# Molecular recognition of HycA by a minibinder

The target is the formate hydrogenlyase regulatory protein HycA from Actinomycetes.

Target sequence: MPISYEPDYRTDTIGTYDGGQFFGSVTATLEDGTGANSDWYRFKRWYAVLHRFDHDGGHLDSQLWFAGTSEHEAASIDKAQAWLDALPGRVFGDIAIKLFHVETDGHVFGLVDESELYDGQDHAELLPDDLGFDPPWDGLYDT

Starting binder: GRAGETAEERFERVRSQLERFVRRYFGNATFTRELEENPAEGYYSLEFETESGHRYEIRVLDEHARFLSPADFELRRIG

The two are predicted to dock like this:
């Protein structure tokens, strides 16, 4: 899956480093129990995210750091920046990765096939970042 | 959205993002009205009903619509 580097949109912390490719982000997942007792659902479990891949786009590992709810976005930003700064030979740019997923705290992170949600039409989604990839697979995404 | 996005393109993108969110987290829901833009109060709004009969509204402020993510959604049960 090609993913374009777009520093002025949603893919501003992706690229290559000495070990392969990376996808960094700050994102949120749905709060457990929010809305279950109160008619509300909020997407406010904040994570710092760093996914690492080999040069062929095979998933190597992921760092997922839960900062907290609602008012912890800034801590996630600081954490993600520290991980990015530690990557040896880091260069921001386009990447090409394979589908992958990891789970933490009952939430899925990764690039997953969601064609079933689109009546069998080809669709991949980067979760929980909510980036949608469709043919012609040109590295551009919908949000 | 990307640079050069028109108001019509933004409306369709916001609608698509909210509908994808509902399908993912609420499953087979029925959209009980089309996406509404409220320029006077500065938000987009969509309503849906779950298979269990619970009704919800999602709102997104205009200021968040350019770089919209699920963290910017306001979700309320209305029935």
């Amino acid at each position: 899956m090609p993913i374009s580097y777009e520093p002025d949109y949603r893919t501003d912390t992706i690229g290559t480093y000495d070990g392969g490719q990376f996808f960094g982000s700050v994102t949120a997942t749905l709060e457990d129990g929010t809305g279950a007792n109160s008619d509300w659902y909020r997407f406010k479990r904040w994570y710092a995210v760093l996914h690492r891949f080999d040069h062929d786009g095979g998933h190597l590992d992921s760092q997922l750091w839960f900062a907290g709810t609602s008012e912890h976005e800034a801590a996630s930003i600081d954490k993600a920046q520290a991980w990015l700064d530690a990557l040896p030979g880091r260069v921001f740019g386009d990447i090409a990765i394979k589908l992958f997923h990891v789970e933490t705290d009952g939430h899925v992170f990764g690039l997953v096939d969601e064609s079933e949600l689109y009546d069998g039409q080809d669709h991949a989604e980067l979760l929980p970042d909510d980036l949608g990839f469709d043919p012609p697979w040109d590295g551009l995404y919908d949000t | 959205g990307r640079a050069g996005e028109t108001a019509e393109e933004r409306f369709e993108r916001v609608r698509s993002q909210l509908e994808r969110f509902v399908r993912r987290y609420f499953g087979n829901a029925t959209f009980t009205r089309e996406l509404e833009e409220n320029p006077a109060e500065g938000y987009y709004s969509l309503e849906f009903e779950t298979e269990s009969g619970h009704r919800y509204e999602i709102r997104v402020l205009d200021e968040h619509a350019r770089f919209l993510s699920p963290a910017d959604f306001e979700l309320r049960r209305i029935g």

All structures here are computed, and each verdict on binding is drawn from those models, not from measurement.

## The amino terminus and flanking contacts

The first variant, Gly1Met, replaces a binder glycine that grazes target Tyr9. Owing to this replacement, the complex is predicted to weaken relative to the parent sequence, the best design so far. No reliable binding pose emerges. The terminus may need glycine's small size or flexibility.

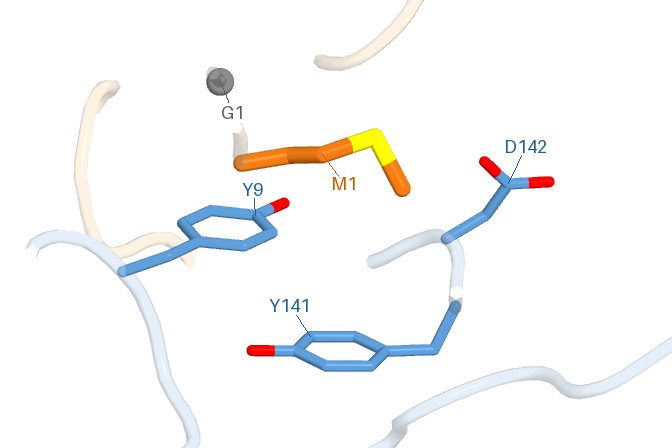
Gly1Met near target Tyr9, Tyr141 and Asp142, with the old side chain gray, the new one orange and target residues blue. These views use one predicted model apiece and draw its polar contacts as dashes; the discussion ignores those that don't recur across predictions.

Arg24Glu, Leu68Met and Leu75Lys come together. Arg24, in the binder's first helix, forms salt bridges with target Glu114, Glu125 and Asp130; the Leu68 backbone hydrogen-bonds to target Arg10, and Leu75 rests on target Tyr41. Given these replacements, the binder is predicted to bind far worse. Its placement becomes uncertain. A glutamate facing an acidic patch is the obvious suspect, though its effect is not isolated.

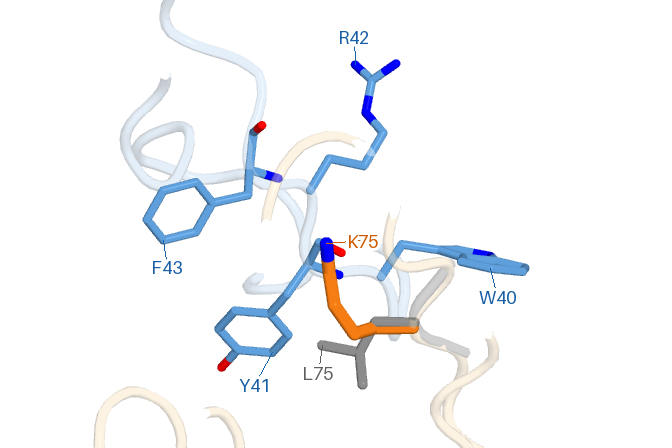
Leu75Lys, laid onto the earlier pose, with target Trp40, Tyr41, Arg42 and Phe43.

Tyr56Leu alters a residue of the binder's third strand that only brushes target Asp39. It makes for a worse predicted binder, with no dependable pose. So faint a contact does not explain the loss.

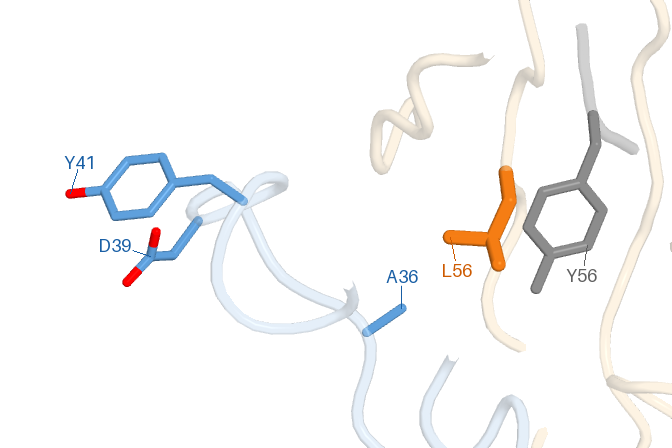
Tyr56Leu with target Ala36, Asp39 and Tyr41.

Ala71Phe enlarges a binder loop residue that lies against target Trp46 and hydrogen-bonds through its backbone to target Lys44. The probable result is a wash, and the parent sequence stands. The ring covers target Ala28, Thr29, Leu30, Lys44 and Pro128, but the original hydrogen bond and Trp46 contact disappear, so gains may offset losses.

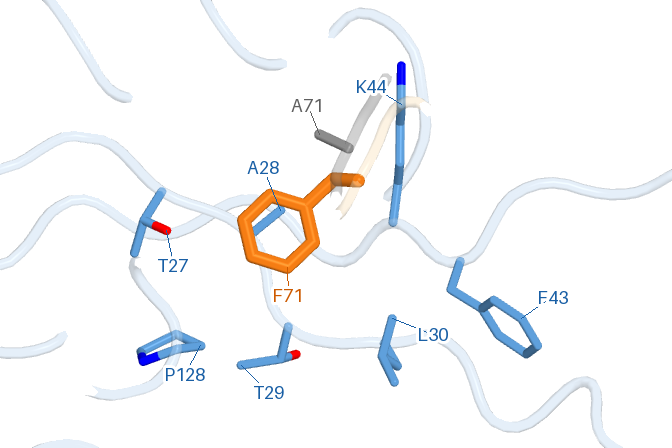
Ala71Phe with target Ala28, Thr29, Leu30, Lys44 and Pro128.

Gly1Asp puts a negative charge on the binder terminus, where glycine skims target Tyr9. Owing to it, the modelled complex weakens and lacks a settled pose. As with methionine, simply adding a side chain may be the difficulty.

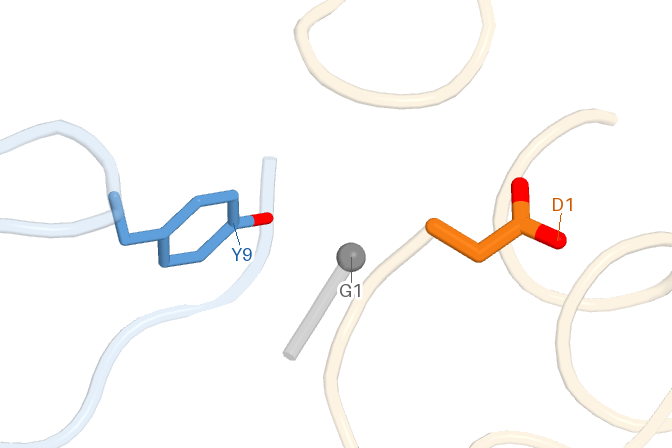
Gly1Asp, laid onto the earlier pose, with target Tyr9.

## The first helix and the target's Thr143

Gly1Leu, Phe21Leu and Arg24Ser change the same terminal glycine, a binder helix residue resting on target Phe43, and the arginine at the acidic patch. With all three, the binder is predicted to bind worse. No trustworthy pose results. Serine cannot form arginine's salt bridges, but the other replacements may share responsibility.

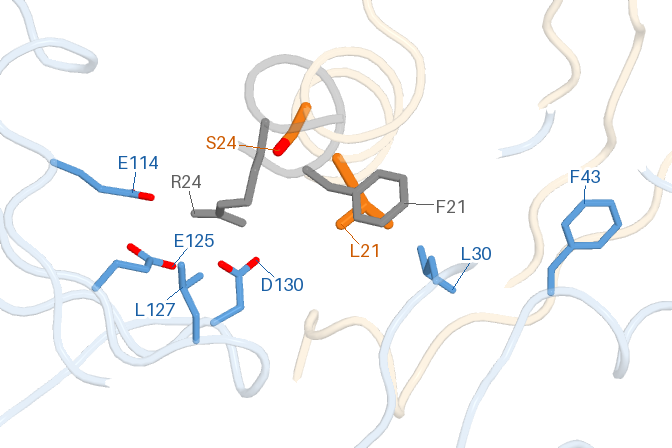
Arg24Ser and Phe21Leu with target Phe43, Glu114, Glu125 and Asp130.

Arg13Val shortens a binder helix residue that just reaches target Thr143. It makes for a far worse binder in the prediction, which finds no firm pose. Thr143 ends the target chain as modelled, and its terminal carboxylate may favor a long, positive neighbor.

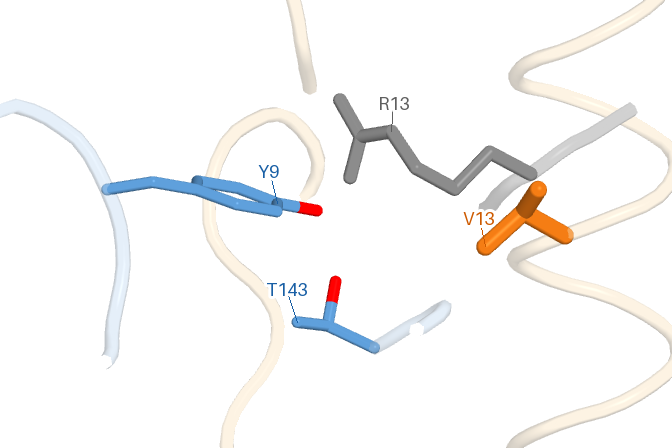
Arg13Val with target Tyr9 and Thr143.

Phe67Tyr adds a hydroxyl to a binder loop ring that lies on target Tyr9. This is a probable improvement, and the variant becomes the parent sequence. The ring keeps its contact, the binder's Gly1 backbone hydrogen-bonds to target Asp142, and binder Arg13 takes over from Gln17 in bonding to the Thr143 backbone. The hydroxyl has no evident partner, so the benefit may be indirect.

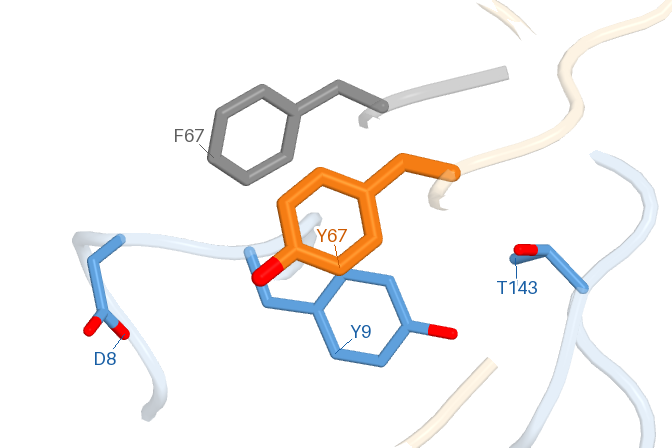
Phe67Tyr with target Asp8, Tyr9 and Thr143.

Arg66Pro changes the neighboring binder residue, which lightly touches target Thr143. Owing to it, the complex is expected to weaken. Proline merely grazes target Tyr9, and the bond from binder Gly1 to target Asp142 is lost. A stiffer loop or the missing charge could be responsible.

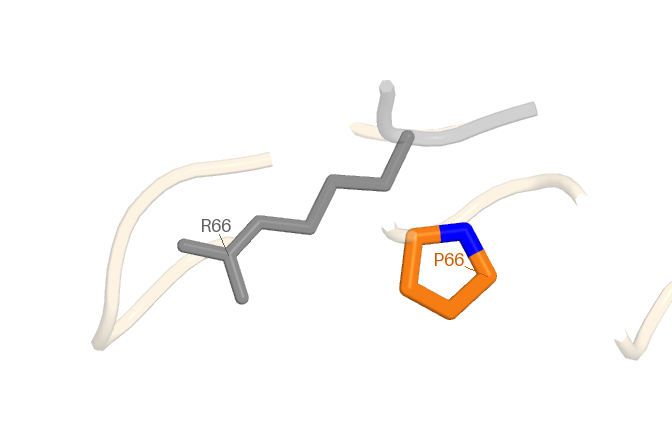
Arg66Pro, with no target residue close enough to be drawn.

Leu68Lys replaces a binder loop residue that now nestles against target Thr143 and makes backbone hydrogen bonds to it and to target Arg10. If given this lysine, the binder is expected to bind far worse. The model cannot place it with confidence. Lysine may be repelled by Arg10 or pack less well than leucine.

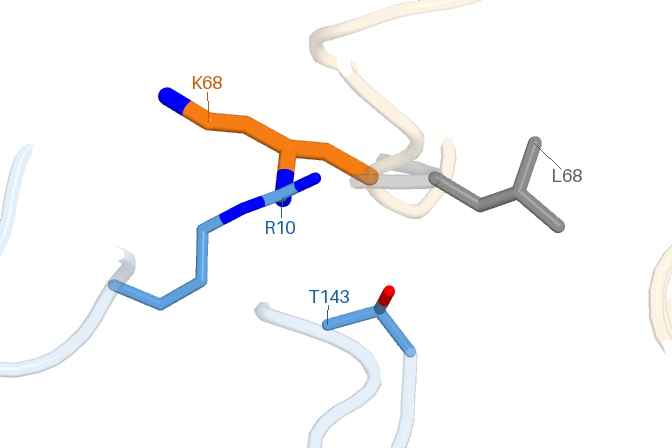
Leu68Lys with target Arg10 and Thr143.

Arg13Asn revisits the binder arginine, now hydrogen-bonded to the backbone of target Thr143. It makes for a worse predicted binder. Asparagine keeps that bond, although binder Gly1 loses its bond to target Asp142. Together with valine, this suggests that hydrogen bonding helps here but that charge or reach matters too.

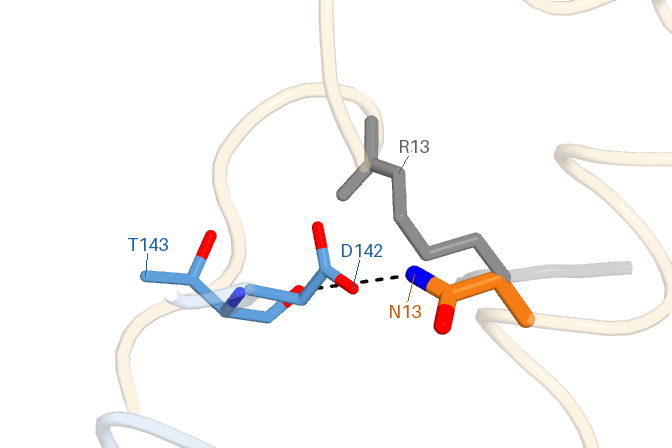
Arg13Asn with target Asp142 and Thr143.

Phe21Met, Arg24Phe and Tyr25Ile rework the binder helix. Phe21 and Tyr25 now lean on target Leu30, while Arg24 pairs with the acidic patch and lies along target Leu127. The verdict is a probable large impairment, with no credible pose. Every variant lacking Arg24 fares poorly, which implicates its salt bridges, though each carries other replacements.

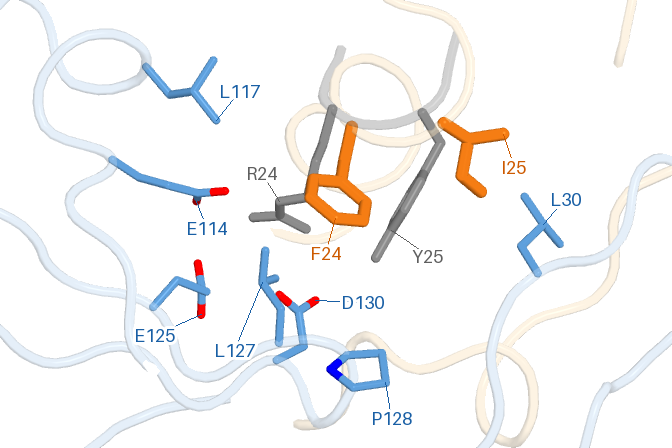
Arg24Phe and Tyr25Ile, laid onto the earlier pose, with target Leu30, Glu114, Glu125, Leu127 and Asp130.

## The loops and the fourth strand

Arg2Pro removes a binder arginine that pairs with target Glu6, rests on target Tyr9 and Leu140, and hydrogen-bonds to the backbone of target Tyr141. Owing to it, the complex is predicted to weaken greatly. The pose becomes unreliable, presumably because proline supplies neither the charge nor the reach for these contacts.

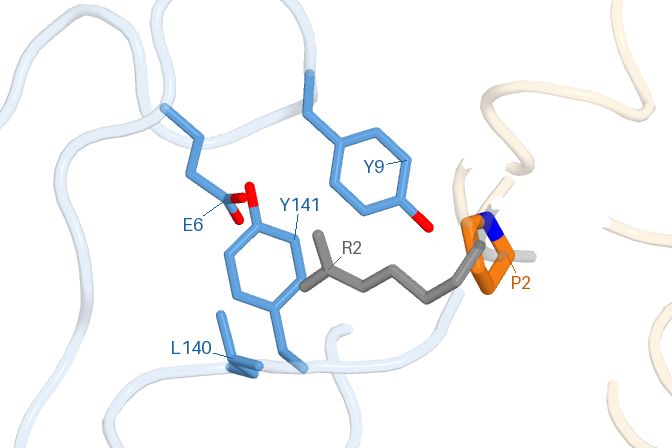
Arg2Pro with target Glu6, Tyr9, Leu140 and Tyr141.

Phe73Pro alters a binder loop residue with no lasting target contact. Given this proline, the binder is predicted to bind far worse. Residue 73 gains a backbone hydrogen bond to target Lys44, but binder Gly1, Arg2 and Arg13 lose contacts near the target's carboxyl end. Proline may constrain the loop in a way that disturbs the wider fit.

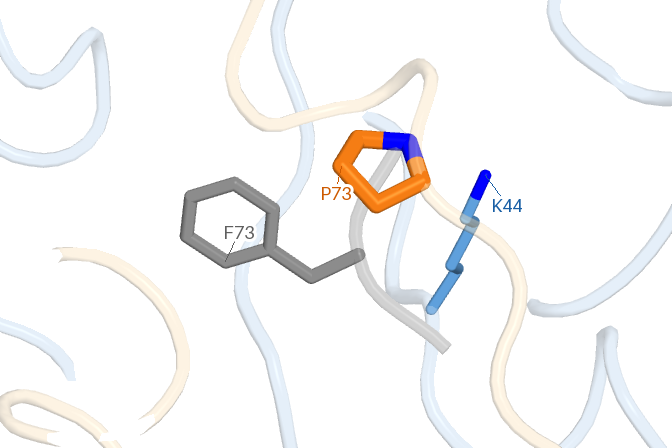
Phe73Pro with target Lys44.

Phe21Ile, Phe73Val and Arg77Tyr come together. Of the old binder residues, Phe21 rests on target Leu30, while Phe73 and Arg77, the latter in the fourth strand, have no persistent partner. The combination makes for a better predicted binder and becomes the parent sequence. The pose shifts: Val73 meets target Leu30 and bonds through its backbone to target Lys44, Tyr77 lies on target Gly35 and Phe43, and Ile21 makes only glancing contact. Added nonpolar packing is a plausible cause, but no single replacement can be credited.

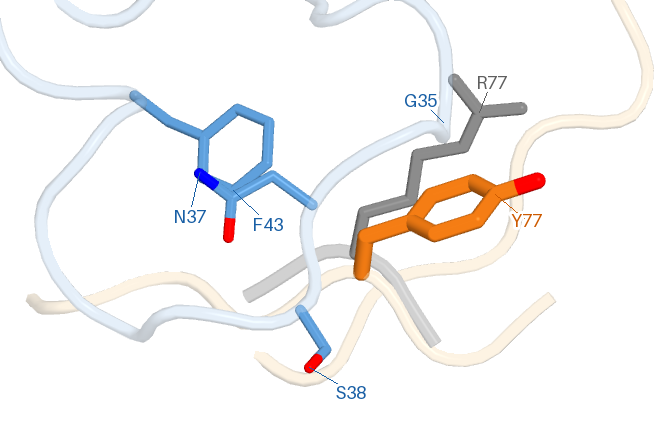
Arg77Tyr, with the old binder laid onto the new pose, near target Gly35, Asn37, Ser38 and Phe43.

Tyr25Ser, Pro70Val and Tyr77Arg follow. Binder Tyr25 covers target Thr29, Leu30 and His107; Pro70 touches target Leu30 and Asp130, and Tyr77 lies on target Gly35 and Phe43. This is a probable wash, and the parent sequence is retained. Ser25 keeps only the Leu30 contact, while Val70 adds target Pro128 and a backbone bond to Asp130, and Arg77 hydrogen-bonds to the backbone of target Gly33 and Gly35. The polar gains may balance the lost packing.

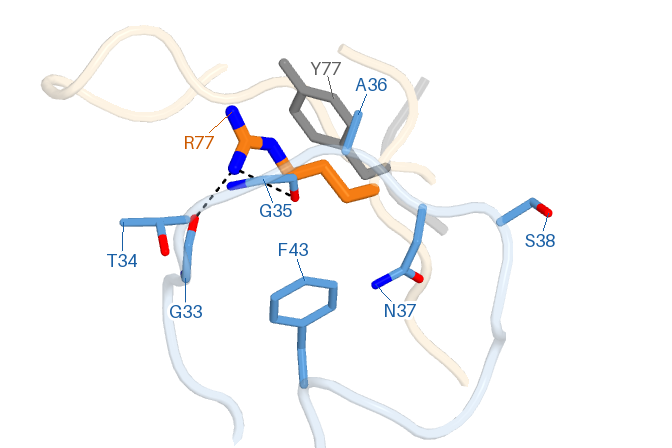
Tyr77Arg with target Gly33, Gly35 and Phe43.

## The acidic patch and the chain termini

Gln17Lys changes a binder helix residue that touches and hydrogen-bonds to target Thr143. Owing to it, the complex is predicted to strengthen, and the variant becomes the parent sequence. Lysine still lies against Thr143, but now forms a salt bridge with target Glu125 and a hydrogen bond to the backbone of target Asp130. Its positive charge appears to suit the patch that binder Arg24 also engages.

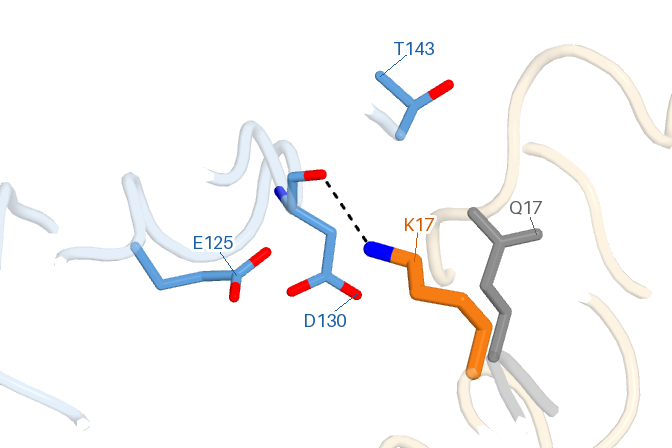
Gln17Lys with target Glu125, Asp130 and Thr143.

Gly1Arg, Tyr25Ser and Arg66Pro are combined. The binder's Gly1 backbone now hydrogen-bonds to target Tyr9, Asp142 and Thr143; Tyr25 covers target Thr29, Leu30 and His107, and Arg66 rests on Tyr9 with a backbone bond to Thr143. So altered, the binder is expected to bind worse. Arg1 pairs with target Glu6 and Asp8, but binder Arg2 loses its hold on target Glu6, Tyr9 and Tyr141. Ser25 and Pro66 also shed packing, so the cause may be shared.

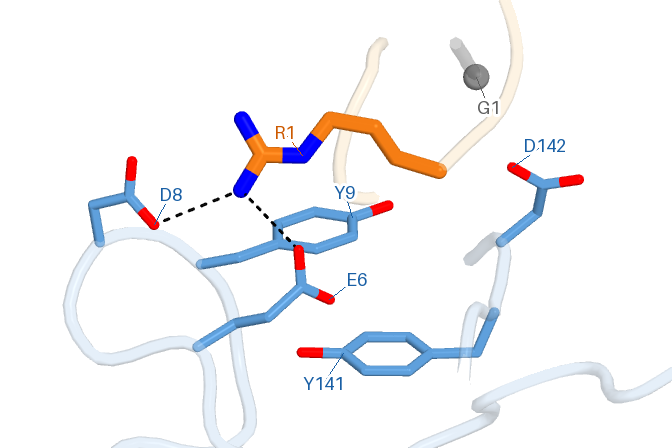
Gly1Arg, with the old binder laid onto the new pose, near target Glu6, Asp8, Tyr9 and Tyr141.

Gly1Arg alone replaces the same backbone-bonded glycine. It makes for a worse predicted binder. The salt bridges to target Glu6 and Asp8 form again, but binder Arg2 loses target Tyr9 and Tyr141, and binder Arg13 loses its bond to target Thr143. New salt bridges seem not to repay the disturbance to established contacts, consistent with a general preference for glycine here.

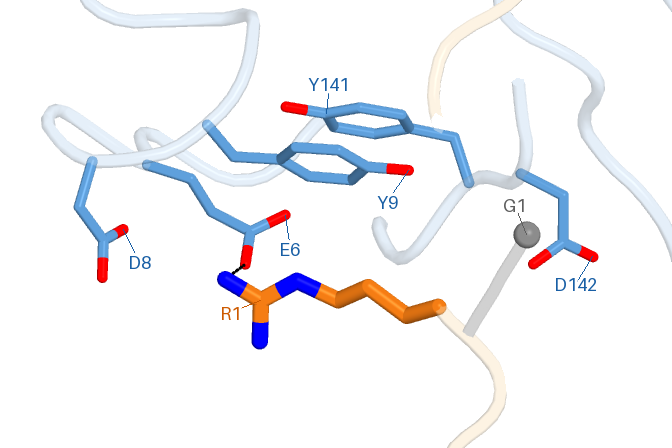
Gly1Arg alone, with the old binder laid onto the new pose, near target Glu6, Asp8, Tyr9 and Asp142.

## The interface as a whole

The best design carries Gln17Lys, Phe21Ile, Phe67Tyr, Phe73Val and Arg77Tyr. It is predicted to bind far better than the starting binder, with a confidently modelled interface.

Final binder: GRAGETAEERFERVRSKLERIVRRYFGNATFTRELEENPAEGYYSLEFETESGHRYEIRVLDEHARYLSPADVELRYIG

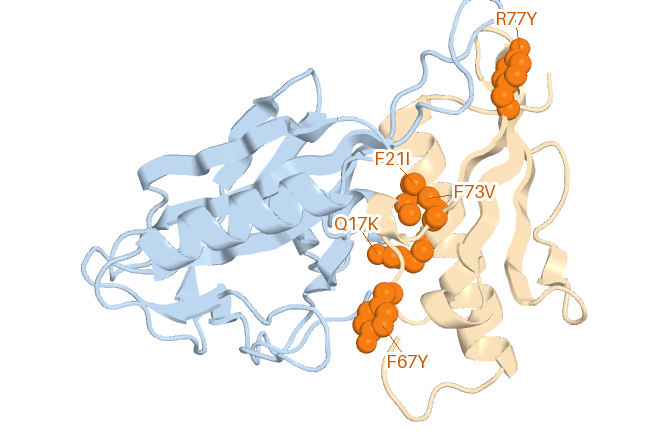
The final complex, with the target pale blue, the binder pale orange and side chains that differ from the start as orange spheres.

The predictions favor long, positive side chains facing the target's acidic sites: binder Arg2 at Glu6, Arg13 at terminal Thr143, and Lys17 and Arg24 at the patch formed by Glu114, Glu125 and Asp130. They favor glycine at binder position 1, tyrosine at 67 against target Tyr9, and leucine at 68. Tyr56 is also worth keeping; in the final model it hydrogen-bonds to target Asp32. The surface around target Leu30 and Phe43 appears to suit nonpolar packing, supplied by binder Tyr25, Phe26, Pro70, Val73 and Leu75, though their individual contributions are not isolated.

The models disfavor a side chain at binder position 1, proline at 2, 66 or 73, lysine at 68, and shorter, uncharged residues at 13, and they suggest leaving Arg24 intact. A new contact is most likely to help when the existing ones survive it.